# Nanobody design review: S1 motif domain-containing protein

The target is an S1 motif domain-containing protein from a Bacteroidota bacterium.

Target sequence, possibly a single domain: MKNTANETYTGRVIFYNKNKGFGGISHAELGDVFLHQSKMGDIYKVAHKNDLVSFEAIPSTRKHGVFEAINVKFIENENLNIIINAFAQKENMKGKVLTMNAGGLLLDVLGIEVFLPKSEVDVYEFNSYSIFLGKELEFKIIGIDERSIIASRKVVLEEEENAIKKSHQESVGINKVVS

Starting nanobody, numbered sequentially along the chain: QVQLQESGGGLVMTGGSLRLSCAVSGRTSDIFQLAWFRQAPGKEREFVSGMFIPFGAKYSADSVKDRFTISRDKTKNTVYLQMNSLKPEDTAVYYCAALRSRFISDPNNYEDYDYWGQGTQVTVSS

All structures and binding outcomes here are computational estimates, and none has been measured.

Mutant 1. F103R, in the binder's CDR3, gives a far poorer predicted binder than the starting design. Phe103 rests on target strand residues Gly143 and Ile144, and with arginine the model finds no reliable binding arrangement. Trading a flat nonpolar ring for a flexible charged chain probably removes support that the starting sequence needs.

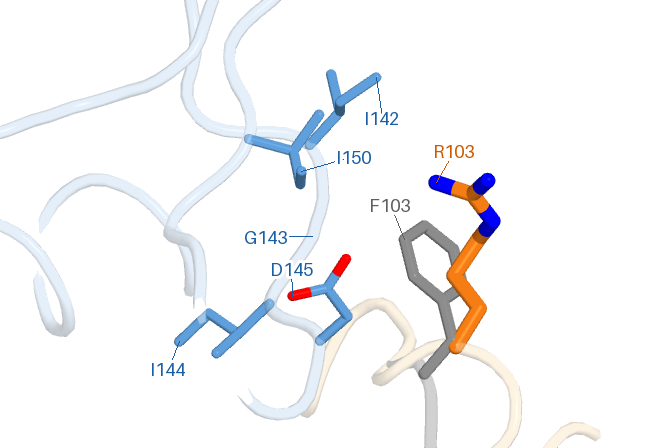
F103R beside target Gly143, Ile144 and Asp145, with the old side chain gray, the new one orange and target residues blue. The close-ups each come from a single predicted structure, whose polar contacts are dashed; the text follows the consensus of the predictions, so the two can differ.

Mutant 2. F52V, in CDR2, comes out ahead in the prediction and becomes the working design. Phe52 lies against target Ile144, whereas valine only grazes it and target Ile84. Meanwhile, binder Phe32 gains contact with target Ile144, and binder Phe103 with target Asp145. The smaller side chain may let the neighboring loops settle closer to the strand.

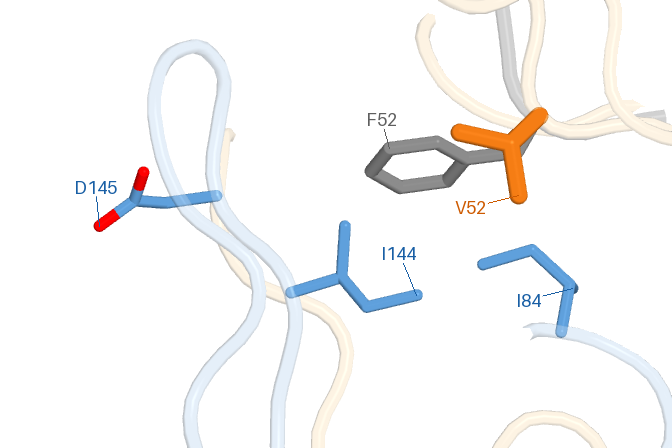
F52V with target Ile84, Ile144 and Asp145.

Mutant 3. With P54K, F55W and G56N in CDR2, the nanobody is less likely to bind, by the model. Tryptophan gives up phenylalanine's contacts with target Val46 and His48 but reaches others, including Leu80 and Ile84, and hydrogen-bonds to the target Glu146 backbone. Pro54 and Gly56 both brush target Tyr44, while Lys54 only grazes target Glu146 and Asn56 finds no steady partner. The two polar replacements may offer too little in return.

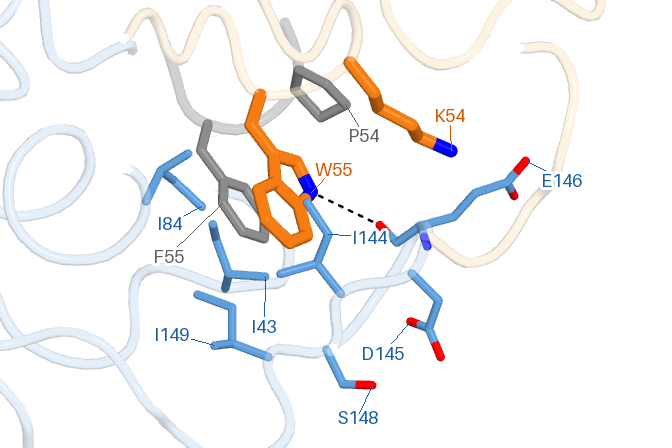
F55W and P54K with target Ile43, Ile84, Ile144 and Glu146.

Mutant 4. Y59H, R102K and S105G fall far behind in the prediction. In the working design, Tyr59 covers target helix residues Ile84, Asn85 and Ala88, Arg102 forms a salt bridge with target Glu146, and Ser105 makes only light contact. The mutant cannot be placed reliably, so reduced coverage of the helix is only one possible cause.

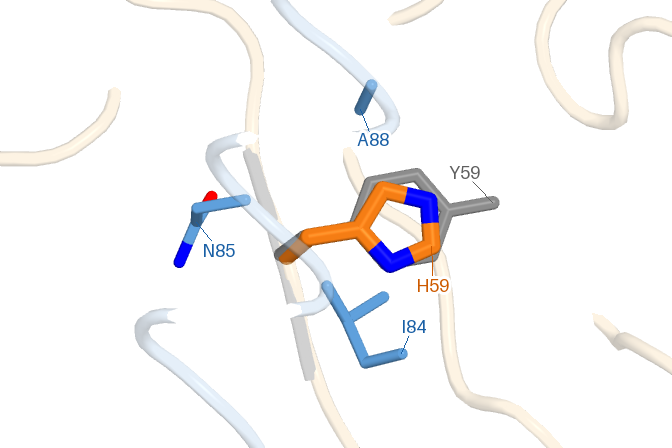
Y59H laid onto the working design's pose, beside target Ile84, Asn85 and Ala88.

Mutant 5. S29F, I104L and D106N make a much poorer predicted binder, with no dependable modelled complex. Ser29 is peripheral, but Ile104 contacts target Phe87 and shares a backbone hydrogen bond with target Ile144, while Asp106 pairs with target Lys90. Asparagine removes the charge for that salt bridge, and leucine's different branching may disturb the strand pairing.

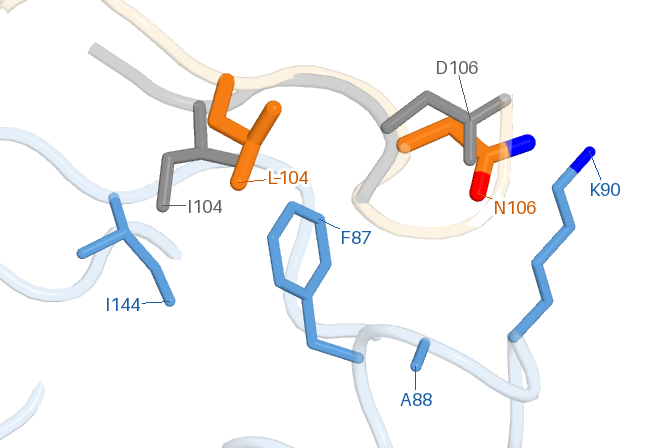
I104L and D106N with target Phe87, Lys90 and Ile144.

Mutant 6. The model rates G56A, Y59N and I104R together as far less likely to bind and settles on no clear orientation. Gly56 contributes little contact, but Tyr59 and Ile104 cover nonpolar target residues, including Ile84 and Phe87. A short amide and a charged chain plausibly suit that surface poorly.

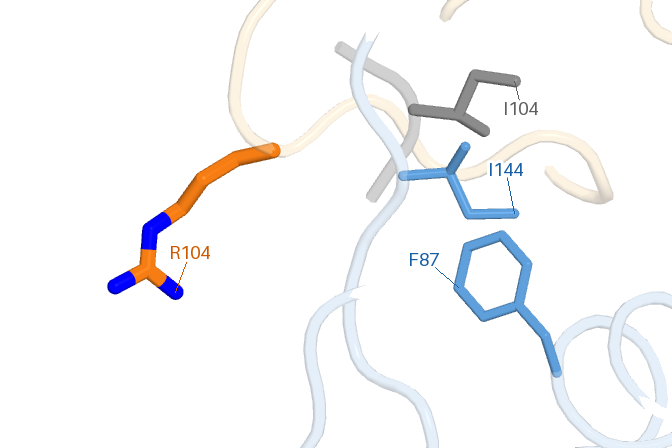
I104R overlaid on the working design's pose, near target Phe87 and Ile144.

Mutant 7. K58Y, F103M and N108D come out far behind in the prediction. Beforehand, Lys58 makes a backbone hydrogen bond with target Asn81, Phe103 lies along target Gly143 to Asp145, and Asn108 bonds to the target Ala88 backbone. Methionine lacks the flat ring and aspartate lacks the amide donor, but without a trustworthy mutant structure the cause stays open.

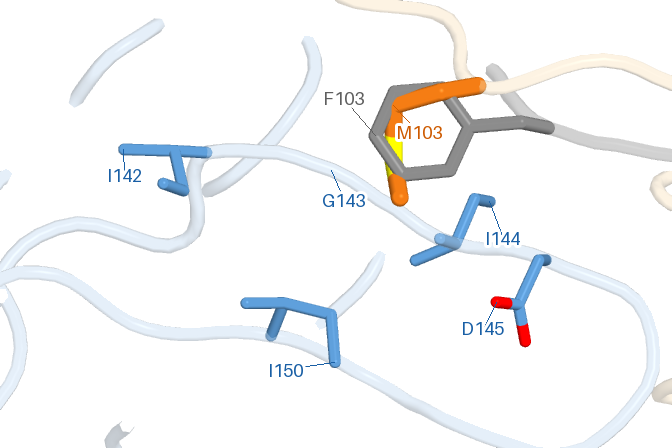
F103M beside target Gly143, Ile144 and Asp145.

Mutant 8. V52I, Y59L and I104N yield a far poorer predicted binder whose placement is uncertain. Isoleucine adds bulk where Val52 skims target Ile84 and Ile144, leucine removes the ring from the target helix, and asparagine puts a polar group at the position facing target Phe87. Any of these could contribute.

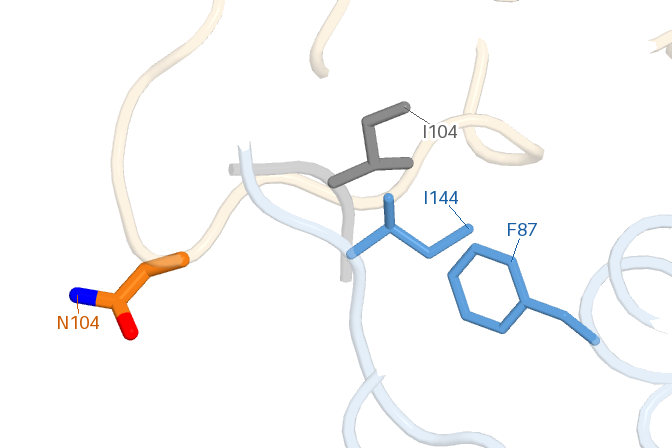
I104N laid onto the working design's pose, with target Phe87 and Ile144.

Mutant 9. S29R, F32R and P107W leave the nanobody much less likely to bind, by the model, and no convincing complex emerges. Ser29 only brushes target Ile43, but Phe32 spans target Ile144 to Glu146, and Pro107 fits against target Phe87 and Ala88. Nearby acidic residues may not compensate for losing the CDR1 ring, and tryptophan may crowd proline's site.

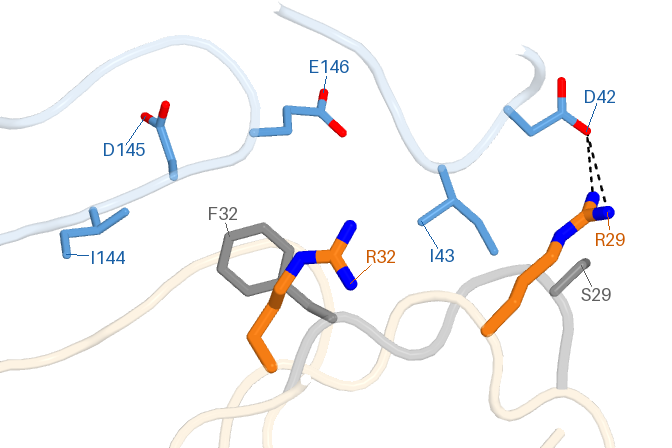
F32R and S29R with target Asp42, Ile43, Ile144 and Glu146.

Mutant 10. F55W, S101G and N108T produce a better predicted binder, and all three enter the working design. Trp55 keeps phenylalanine's contacts with target His48, Ile144 and Ile149 while exchanging Val46 for Leu80. Thr108 rests against target Ala88 in place of asparagine's hydrogen bond, and binder position 101 has no steady contact before or after. Binder Lys58 gains a backbone hydrogen bond with target Asn85, and binder Ile104 gains packing against target Ile144. The larger ring may fill its nonpolar site better, though its share is not isolated.

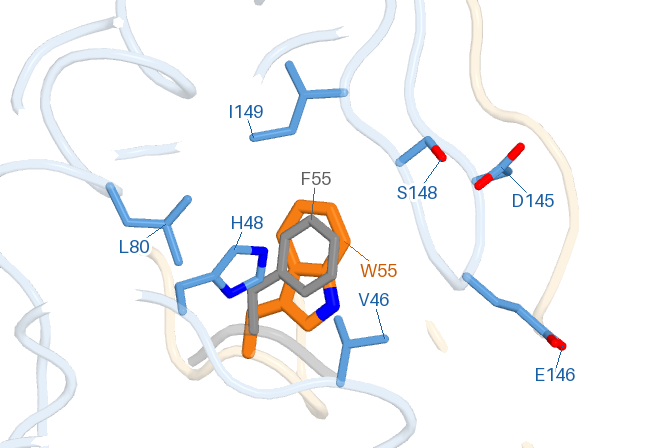
F55W among target Val46, His48, Leu80 and Ile149.

Mutant 11. I31T, R102K and D106N land far behind in the prediction, without a reliable complex. Ile31 has no steady contact and Arg102 now only skims target Ile144 and Asp145. Loss of the salt bridge from binder Asp106 to target Lys90 is the likeliest explanation, consistent with mutant 5 but not tested alone.

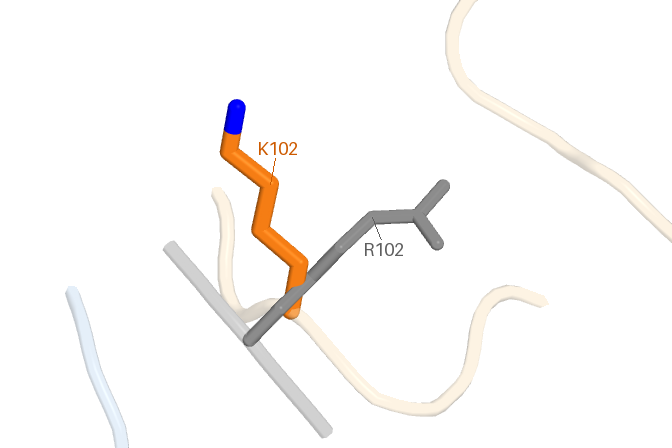
R102K laid onto the working design's pose, with no target residue close enough to draw.

Mutant 12. G56I, F103R and S105D make the nanobody more likely to bind, by the model, and are carried forward. Where glycine merely brushes target Asn81, Ile56 lies against target Tyr44 and Phe74, a natural match for a nonpolar side chain. Arg103 touches the target strand more loosely than phenylalanine, and Asp105 keeps serine's light contacts. Binder Asp62 also no longer sits near the like charge of target Glu91. Since F103R alone does badly in mutant 1, the changed surroundings presumably make it tolerable.

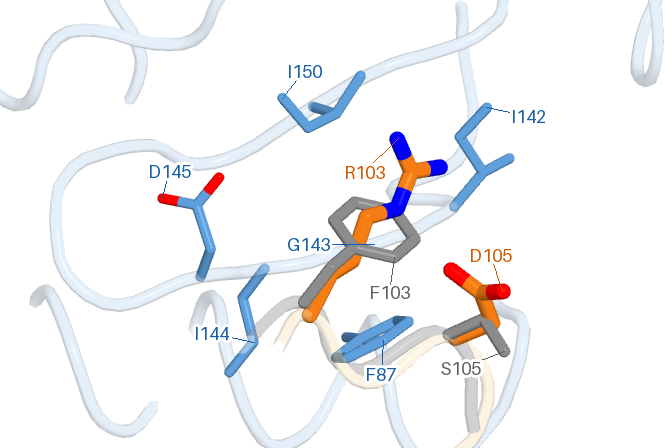
F103R and S105D with target Phe87, Ile142, Ile144 and Asp145.

Mutant 13. P54K, I56N and R102K give a poorer predicted binder. Lys54 forms salt bridges with target Asp42 and Glu146, Asn56 hydrogen-bonds to the backbone of target Phe74 and Ile75, and Lys102 gains a backbone bond with target Glu146. However, both Pro54 and Ile56 take their packing against target Tyr44 with them, and binder Asp62 again approaches target Glu91. The new polar contacts, which must compete with water, may not repay that loss.

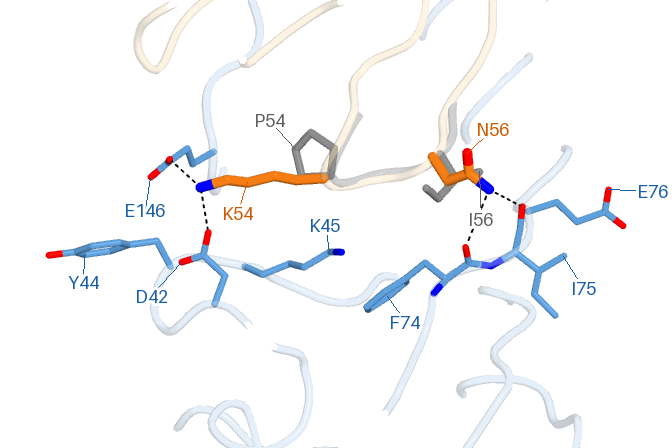
I56N and P54K with target Asp42, Tyr44, Phe74 and Glu146.

Mutant 14. V52I, I53V and I56N come out behind in the prediction. Binder residue 52 shifts from target Ile144 to Ile84, residue 53 stays marginal, and Asn56 trades isoleucine's packing against target Tyr44 and Phe74 for glancing contacts. Binder Trp55 also loses target Ile84, and binder Ile104 loses its packing against target Ile144, suggesting a looser nonpolar core.

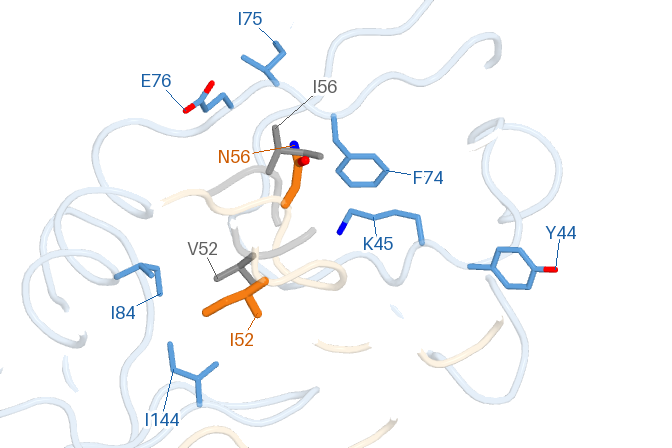
I56N and V52I with target Tyr44, Phe74, Ile84 and Ile144.

Mutant 15. With I53F, G101R and D105W, binding is far less likely, by the model. Two light contacts become fuller, as Arg101 pairs with target Glu146 and Trp105 covers target Phe87, Gly143 and Ile144, while Phe53 has no steady partner. Binder Ser60 loses its backbone bond with target Asn85, and binder Asp62 nears target Glu91. These contacts do not readily explain so large a drop.

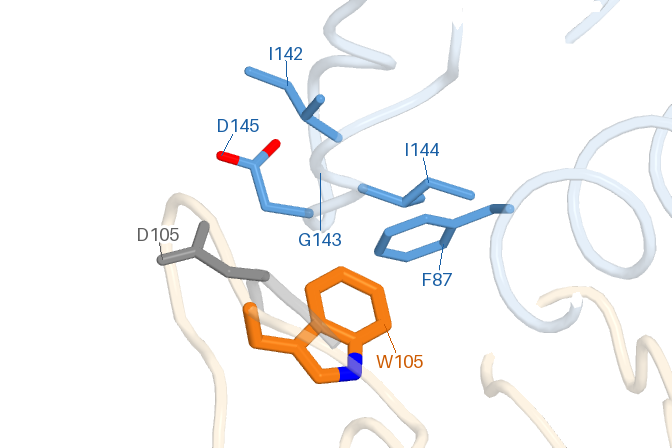
D105W beside target Phe87, Gly143 and Ile144.

Mutant 16. D30M, F32Y and I53V result in a much poorer predicted binder. Binder positions 30 and 53 make little or no contact either way. Tyr32 hydrogen-bonds to target Glu146 but gives up phenylalanine's contacts with target Ile144 and Asp145. Binder Val52 and Trp55 also lose target Ile144 and Ile84, respectively. The added hydroxyl may draw the ring off the strand.

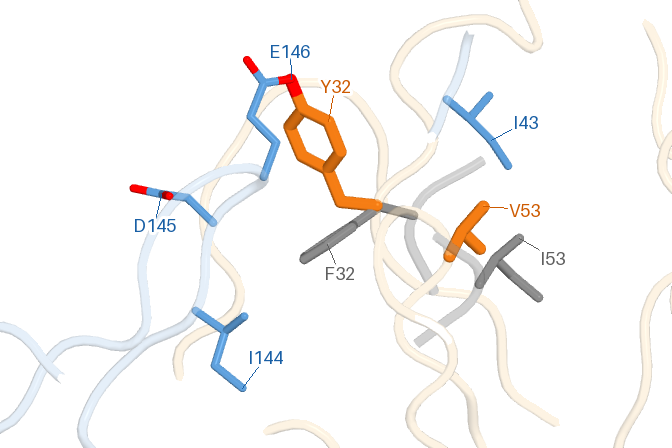
F32Y and I53V with target Ile43, Ile144, Asp145 and Glu146.

Mutant 17. F32Y, I104V and P107A trail far behind in the prediction, with no credible placement. Ile104 and Pro107 both lean on target Phe87, so shrinking them probably leaves that ring poorly covered. The hydroxyl at binder position 32 may again interfere near target Ile144.

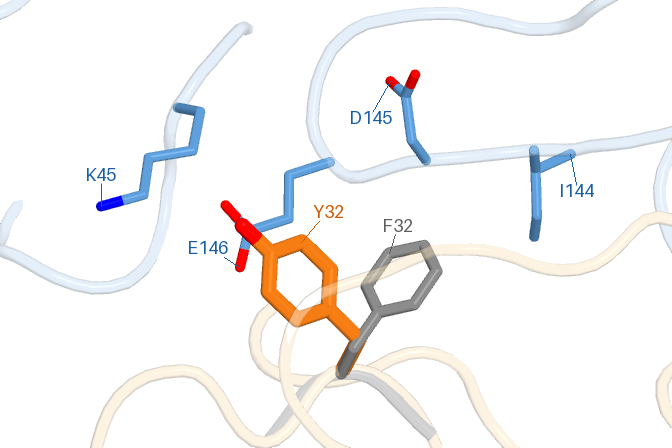
F32Y overlaid on the working design's pose, with target Lys45, Ile144, Asp145 and Glu146.

Mutant 18. P54K alone is a poorer predicted binder. Proline sits against target Tyr44, whereas lysine only grazes target Tyr44 and Lys45. Binder Ile56 also loses that tyrosine, and binder Lys58 loses its bond with target Asn85. Proline's rigid ring may both supply contact and hold CDR2 in shape.

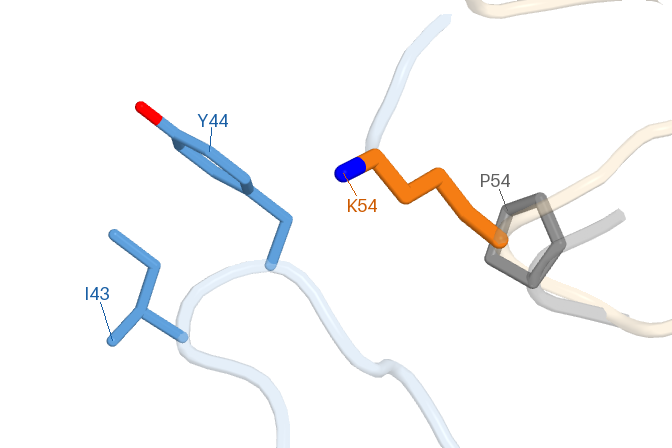
P54K beside target Ile43 and Tyr44.

The best design overall is mutant 12, which carries F52V, F55W, G56I, S101G, F103R, S105D and N108T. It is a far better predicted binder than the start, and its interface is modelled with confidence.

Final sequence: QVQLQESGGGLVMTGGSLRLSCAVSGRTSDIFQLAWFRQAPGKEREFVSGMVIPWIAKYSADSVKDRFTISRDKTKNTVYLQMNSLKPEDTAVYYCAALRGRRIDDPTNYEDYDYWGQGTQVTVSS

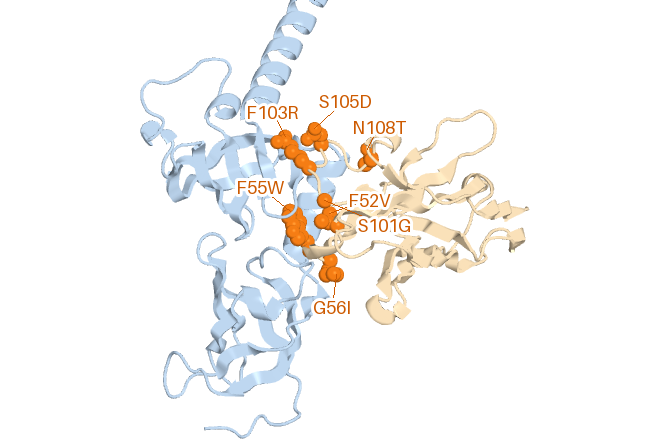
The whole final complex, with the target pale blue, the binder pale orange and side chains that differ from the start as orange spheres.

The predictions favor nonpolar coverage of target Ile144 and the helix bearing target Ile84, Phe87 and Ala88. On the binder, that means phenylalanine at 32, a small valine at 52, large aromatics at 55 and 59, isoleucine at 104 and proline at 107, with Thr108 alongside. Binder Pro54 and Ile56 extend the coverage to target Tyr44, and Ile56 also reaches target Phe74. The favored polar contacts are binder Asp106 with target Lys90, the backbone pairing of binder Ile104 with target Ile144, and backbone hydrogen bonds linking binder Lys58 and Ser60 to the helix.

The predictions disfavor lysine at binder position 54 and combinations that make 32, 56 or 104 more polar, replace Tyr59 or Pro107, or neutralize Asp106. Added salt bridges do not by themselves signal a better predicted binder. Only F52V, P54K and F103R are tested singly, and the last appears to depend on its surroundings, so the other preferences remain inferences from grouped replacements.